# Mutating a minibinder against the DNA-binding protein DRN72_01550

The binder covered a largely helical surface of DRN72_01550, a DNA-binding protein from Euryarchaeota, where leucine, isoleucine and methionine side chains lay among glutamines, lysines and arginines. All structures and outcomes here were computed, and none was measured.

Target sequence: MDEELDEIKKRRLAELQEIMMKEQMEAAERERIKMELEAQKQAVLRMILTSEARDRLNTLKLTRPELVEQIENQLVALANTGRIREKITDAKLKAMLGRLVSKRKDIKIARK

Starting binder, 78 residues: SDELLEELIEIVVEKAKALGLSDDDVEIFVEYTEEAYEKYLEEEDDEDDEDDDIVLLLILLIDINRYMKEFIKEKRRR

Co-folded model of the target and the binder:
């Protein structure tokens, strides 16, 4: 009885160790995927923004990270459609940011 | 013009379906997109600048994406 209990505890410990190892491997894989997706996003942004425009976004990210993430995601989506034919300059990005700030209005649809 | 609206709707439909919204809910966002597009067009200053088209699409996509997140959040609370 006591020896049988010890064997059960040893097997259970081994099972828990396998579960922990699997979870660690899966967490590492998720982190690797996140890093790859972020690198792909930044590569697209480098192709469609001038270096000065990217510097402006990086500076703004320090104070408004949620806004910059929204801008970056939608710029990548637009680039994928082929709508962006020339790199967006710093002056154009600054104008775009100004319009975004001044035109942030709630857009209502009838909710029922 | 019309090509911009069609591209915008296509993006919105794809995003809504990827989030698991029903066809009825997707139609809500299509109608919202059409209304928002017409509203922002009334503020047009320059006629021929492709950069103005990009700014319009960006503004609309940010507004629509924000609405989709709020919509999904409200459904989960119920």
């Amino acid at each position: 009885m006591d020896e049988e209990l010890d064997e059960i505890k040893k097997r259970r410990l081994a099972e828990l160790q396998e579960i922990m190892m699997k979870e660690q491997m899966e967490a590492a894989e998720r982190e690797r995927i996140k890093m790859e997706l972020e690198a792909q996003k930044q590569a697209v942004l480098r192709m469609i923004l001038t270096s000065e425009a990217r510097d402006r976004l990086n500076t703004l990210k320090l104070t408004r990270p949620e806004l910059v993430e929204q801008i970056e995601n939608q710029l990548v989506a637009l680039a994928n459609t082929g709508r962006i034919r020339e790199k967006i300059t710093d002056a154009k990005l600054k104008a775009m940011l100004g319009r975004l700030v001044s035109k942030r209005k709630d857009i209502k649809i009838a909710r029922k | 013009s019309d090509e911009l609206l069609e591209e915008l709707i296509e993006i919105v439909v794809e995003k809504a379906k990827a989030l698991g919204l029903s066809d009825d809910d997707v139609e809500i966002f299509v109608e919202y997109t059409e209304e928002a597009y017409e509203k922002y067009l009334e503020e047009e200053d320059d006629e021929d600048d492709e950069d103005d088209d990009i700014v319009l699409l960006l503004i609309l996509l940010i507004d629509i994406n924000r609405y989709m997140k709020e919509f999904i959040k409200e459904k989960r609370r119920r």

Each mutant was built on and compared with the reference, the best design up to that point.

## Mutant 1: A36F

Binder Ala36, in helix 2, had no lasting contact with the target. Once A36F was made, the predicted interaction was undermined. The mutant could not be placed reliably, so a clash from the added ring was only a guess.

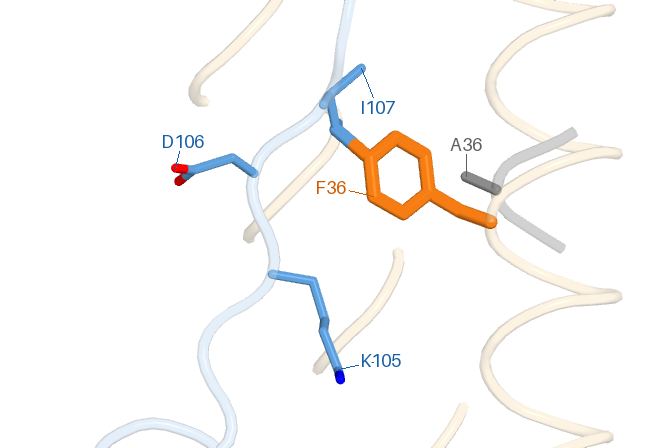
A36F, with the old side chain gray, the new one orange, and target Lys105, Asp106 and Ile107 blue. Throughout, dashed lines are the polar contacts of just the one model drawn; the text follows the consensus of the predictions, so the two can differ.

## Mutant 2: K69Q

Binder Lys69, in helix 3, lacked a regular target partner. K69Q was logged, and predicted affinity was maintained. Glutamine also stayed free of the target, which probably explained the tolerance.

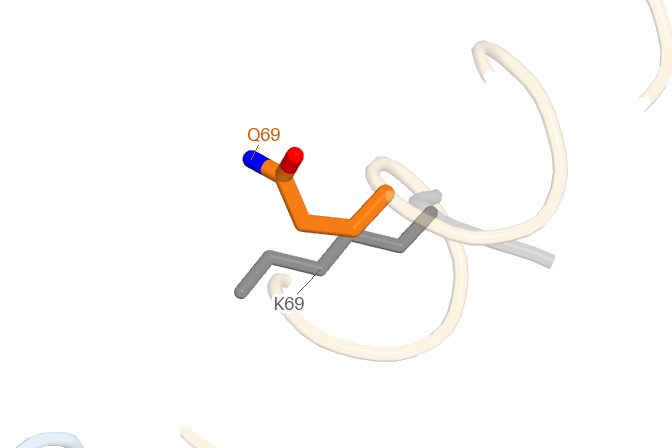
K69Q, with no target residue near enough to draw.

## Mutant 3: L4F

Binder Leu4, in helix 1, grazed target Arg83. The outcome of L4F for modelled engagement was a loss. No dependable bound arrangement emerged, leaving the cause unexplained.

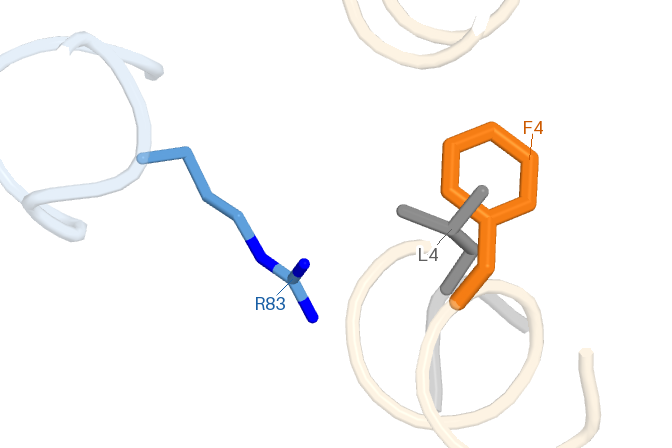
L4F beside target Arg83.

## Mutant 4: L58F

Binder Leu58, in helix 3, rested against target Gln74. With L58F in place, the predicted interaction was greatly strengthened, and this mutant became the reference.

The binder shifted, and the ring reached target Ile71, Leu75, Leu78, Met96 and Leu100 as well as Gln74. Binder Ile54 also met target Arg83. Phenylalanine probably filled a hydrophobic hollow that leucine had left open, burying enough nonpolar surface to outweigh contacts lost by binder Tyr40 and Val55.

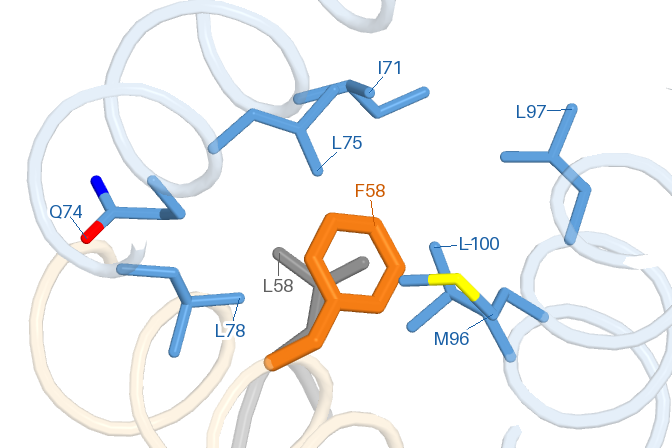
L58F among target Ile71, Gln74, Leu75, Leu78, Met96, Leu97 and Leu100.

## Mutant 5: R66L

Binder Arg66, in helix 3, hydrogen-bonded to target Gln70 and sat near the like charge of target Arg104. R66L was entered, and computed affinity held level. Leucine met target Ile107, while binder Phe58 and Leu61 lost touch with target Leu78. Relief from repulsion may have offset the lost hydrogen bond and packing.

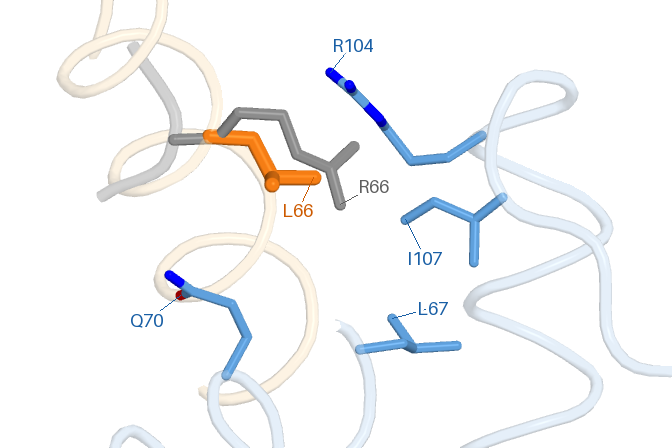
R66L with target Leu67, Gln70, Arg104 and Ile107.

## Mutant 6: D51E

Binder Asp51, in the loop before helix 3, lay against target Lys92 in a salt bridge. D51E brought essentially no change in predicted engagement. A backbone hydrogen bond to Lys92 replaced the bridge, perhaps an even trade.

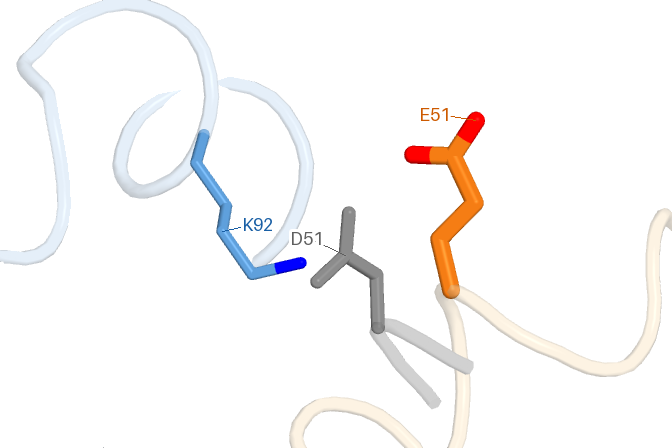
D51E beside target Lys92.

## Mutant 7: L57E

Binder Leu57, in helix 3, leaned on target Leu78. Once L57E was made, the predicted interaction was severely undermined. The complex could no longer be modelled with confidence. A likely cause was the cost of stripping water from a carboxylate to set it against a nonpolar surface.

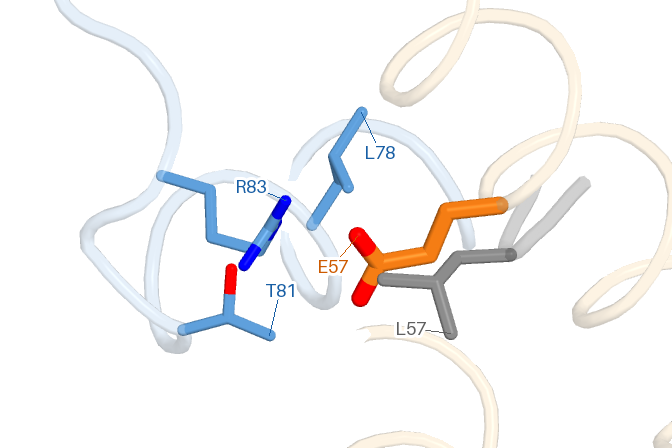
L57E with target Leu78, Thr81 and Arg83.

## Mutant 8: R66E

The reference still held Arg66, bonded to target Gln70 and close to target Arg104. R66E was logged, with predicted affinity maintained. Glutamate formed a salt bridge with Arg104, but binder Asp52 lost its bridge to target Arg99. Since positive, nonpolar and negative residues fared alike, position 66 seemed to contribute little on balance.

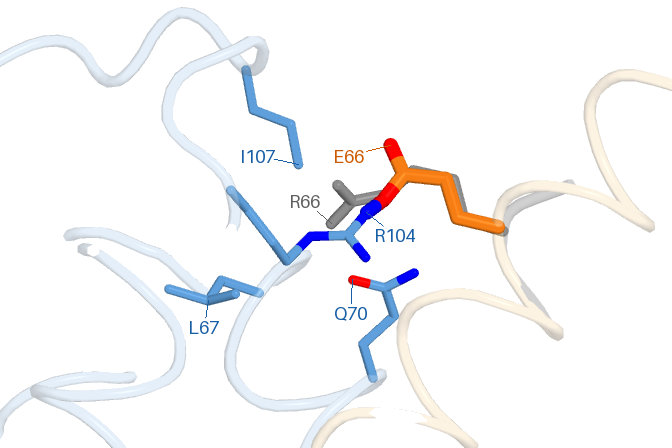
R66E with target Leu67, Gln70, Arg104 and Ile107.

## Mutant 9: D52G

Binder Asp52, in the loop, formed a salt bridge with target Arg99. The result of D52G for modelled engagement was no real change. Glycine kept no hold on the target, suggesting that the bridge was dispensable, as ion pairs exposed to water often are.

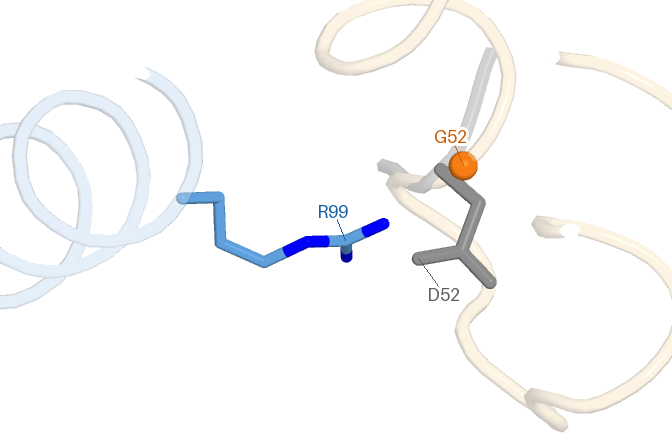
D52G near target Arg99.

## Mutant 10: E44D

Binder Glu44, in helix 2, also paired with target Arg99. After E44D, the predicted interaction was preserved as in the reference. The shorter acid kept the salt bridge, so exact reach appeared unimportant.

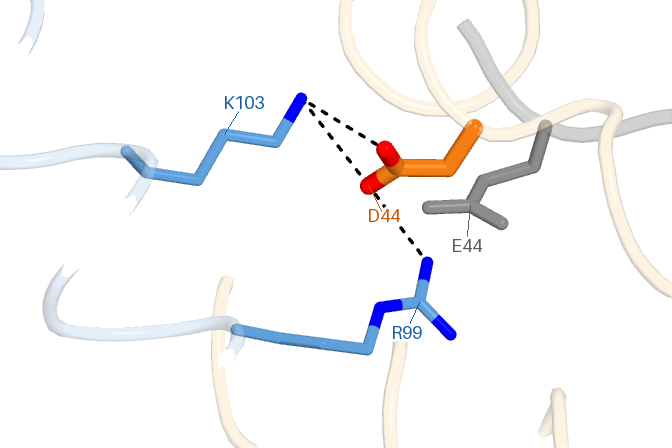
E44D with target Arg99 and Lys103.

## Mutant 11: D53E

Binder Asp53, at the start of helix 3, made an ion pair with target Arg83. D53E was entered, and expected affinity stayed about the same. Glutamate retained the pairing, and the separation of binder Asp51 from target Lys92 apparently cost little.

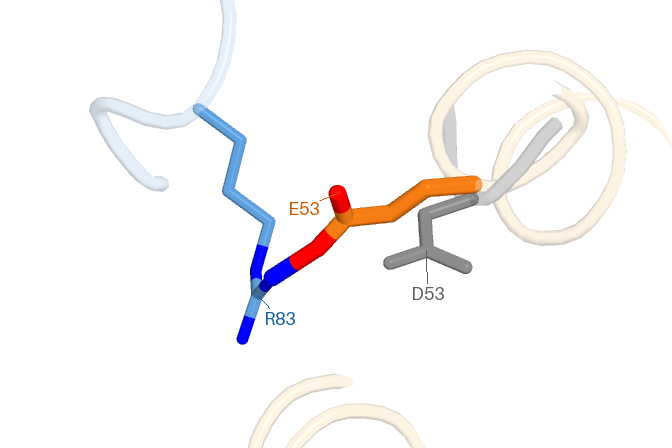
D53E beside target Arg83.

## Mutant 12: E44S

E44S removed the charge through which binder Glu44 paired with target Arg99. The outcome for predicted engagement was no appreciable change. Serine only brushed Arg99, and binder Asp51 and Asp52 lost their salt bridges too, further evidence that these pairs mattered little.

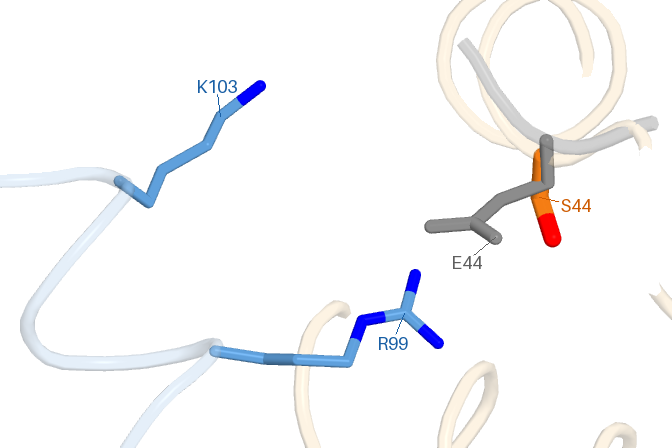
E44S with target Arg99 and Lys103.

## Mutant 13: D52R

D52R reversed the charge of binder Asp52, a loop partner of target Arg99. Once it was made, the modelled interaction was preserved. Like glycine, arginine found no stable partner on the target, and it may have avoided repulsion by turning toward water.

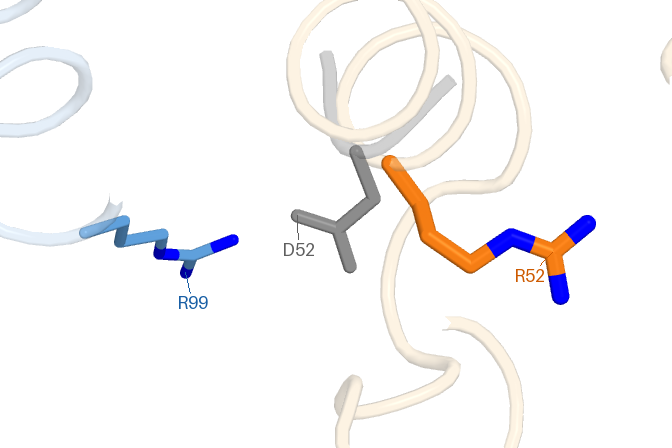
D52R near target Arg99.

## Mutant 14: V55W

Binder Val55, early in helix 3, touched target Arg99. V55W was logged, and predicted affinity worsened. Tryptophan spread across target Met96, Arg99 and Lys103, while binder Ile59 lost contact with Arg99. Despite its wider reach, the bulky ring probably disturbed the fit of its neighbours.

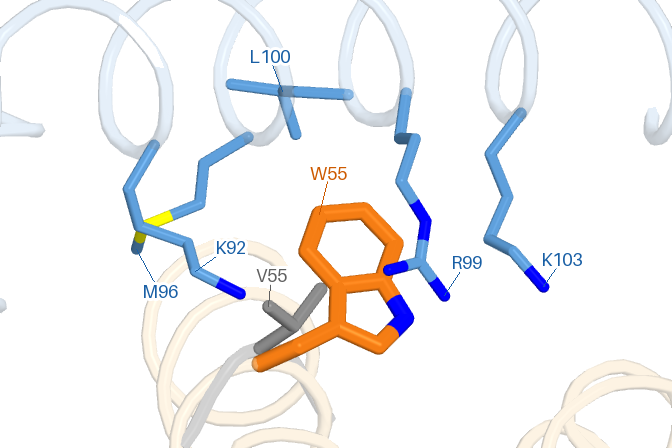
V55W with target Lys92, Met96, Arg99, Leu100 and Lys103.

## Mutant 15: V55T

V55T exchanged a methyl for a hydroxyl on binder Val55, which still lay against target Arg99. The outcome for predicted engagement was a large improvement, and V55T joined L58F in the reference.

Threonine hydrogen-bonded to target Lys92 and nestled against target Met96 and Arg99. Nearby charges rearranged: binder Glu47 paired with target Arg99 and Lys103, binder Glu44 released Arg99, and binder Asp51 moved from Lys92 to Arg99. Threonine probably suited this partly polar site by adding a hydrogen bond while keeping valine's compact shape, which tryptophan had abandoned.

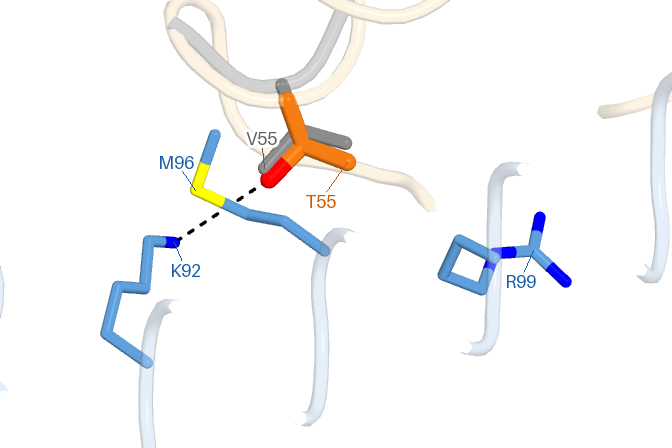
V55T with target Lys92, Met96 and Arg99.

## Mutant 16: E43D

Binder Glu43, in helix 2, formed a salt bridge with target Lys103. With E43D made, the predicted interaction remained much as in the reference. Aspartate scarcely reached Lys103, so this bridge also seemed expendable.

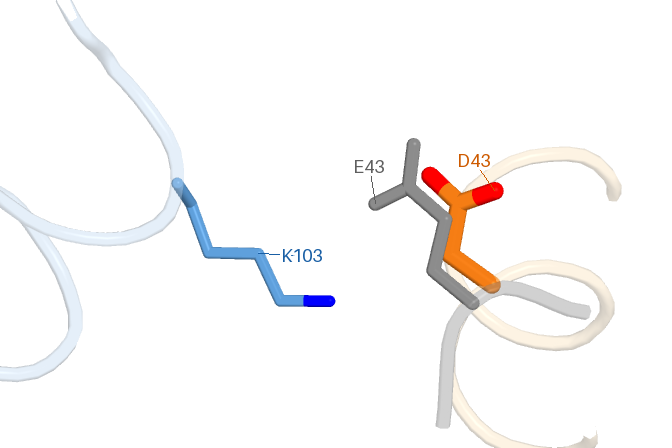
E43D beside target Lys103.

## Mutant 17: D63L

Binder Asp63, in helix 3, lay against target Arg104 and paired with its charge. D63L was entered, and computed affinity fell. Leucine contacted target Ile107 instead, while binder Arg66 lost both that residue and its salt bridge to target Asp106. Leaving Arg104 without its acidic partner and displacing Arg66 probably cost more than the new nonpolar contact returned.

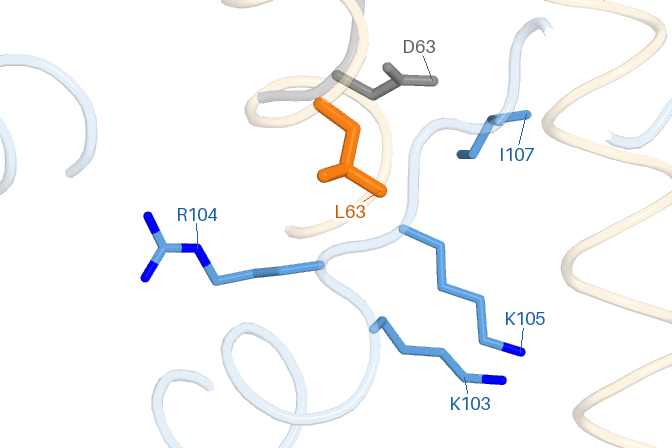
D63L with target Lys103, Arg104, Lys105 and Ile107.

## The resulting design

The best design was L58F/V55T. It had a confidently modelled interface and was predicted to bind far better than the start.

Final sequence: SDELLEELIEIVVEKAKALGLSDDDVEIFVEYTEEAYEKYLEEEDDEDDEDDDITLLFILLIDINRYMKEFIKEKRRR

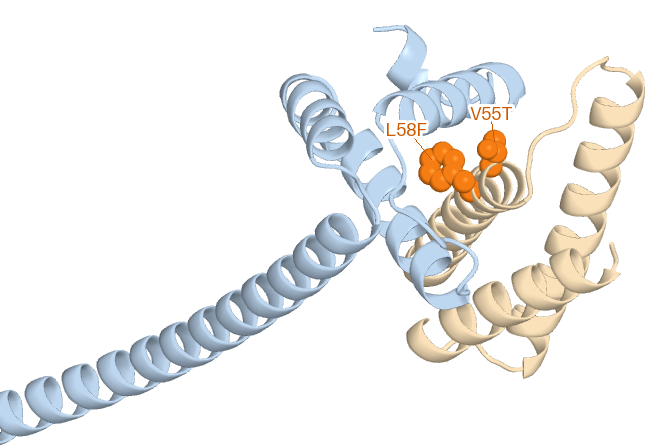
The final complex, with the target pale blue, the binder pale orange and the L58F/V55T side chains as orange spheres.

## What this target wants from a binder

The predictions favored an interface carried by binder helix 3. At its centre, Phe58 reached among target Ile71, Leu75, Leu78, Met96, Leu97 and Leu100, flanked by the binder's nonpolar Ile54, Leu57, Ile59, Leu61 and Ile62. Of those flanking residues, only Leu57 was tested. Toward the edges, the predictions favored a compact hydrogen-bonding threonine at binder position 55, facing target Lys92, and aspartate over leucine at 63, facing target Arg104.

Binder positions 43, 44, 51, 52, 53, 66 and 69 tolerated the single mutations tried, even where salt bridges came or went. The changes to avoid, on these predictions, were a negative charge at binder position 57, a bulky ring at 55, a nonpolar replacement for the acid at 63, and phenylalanine at 4 or 36.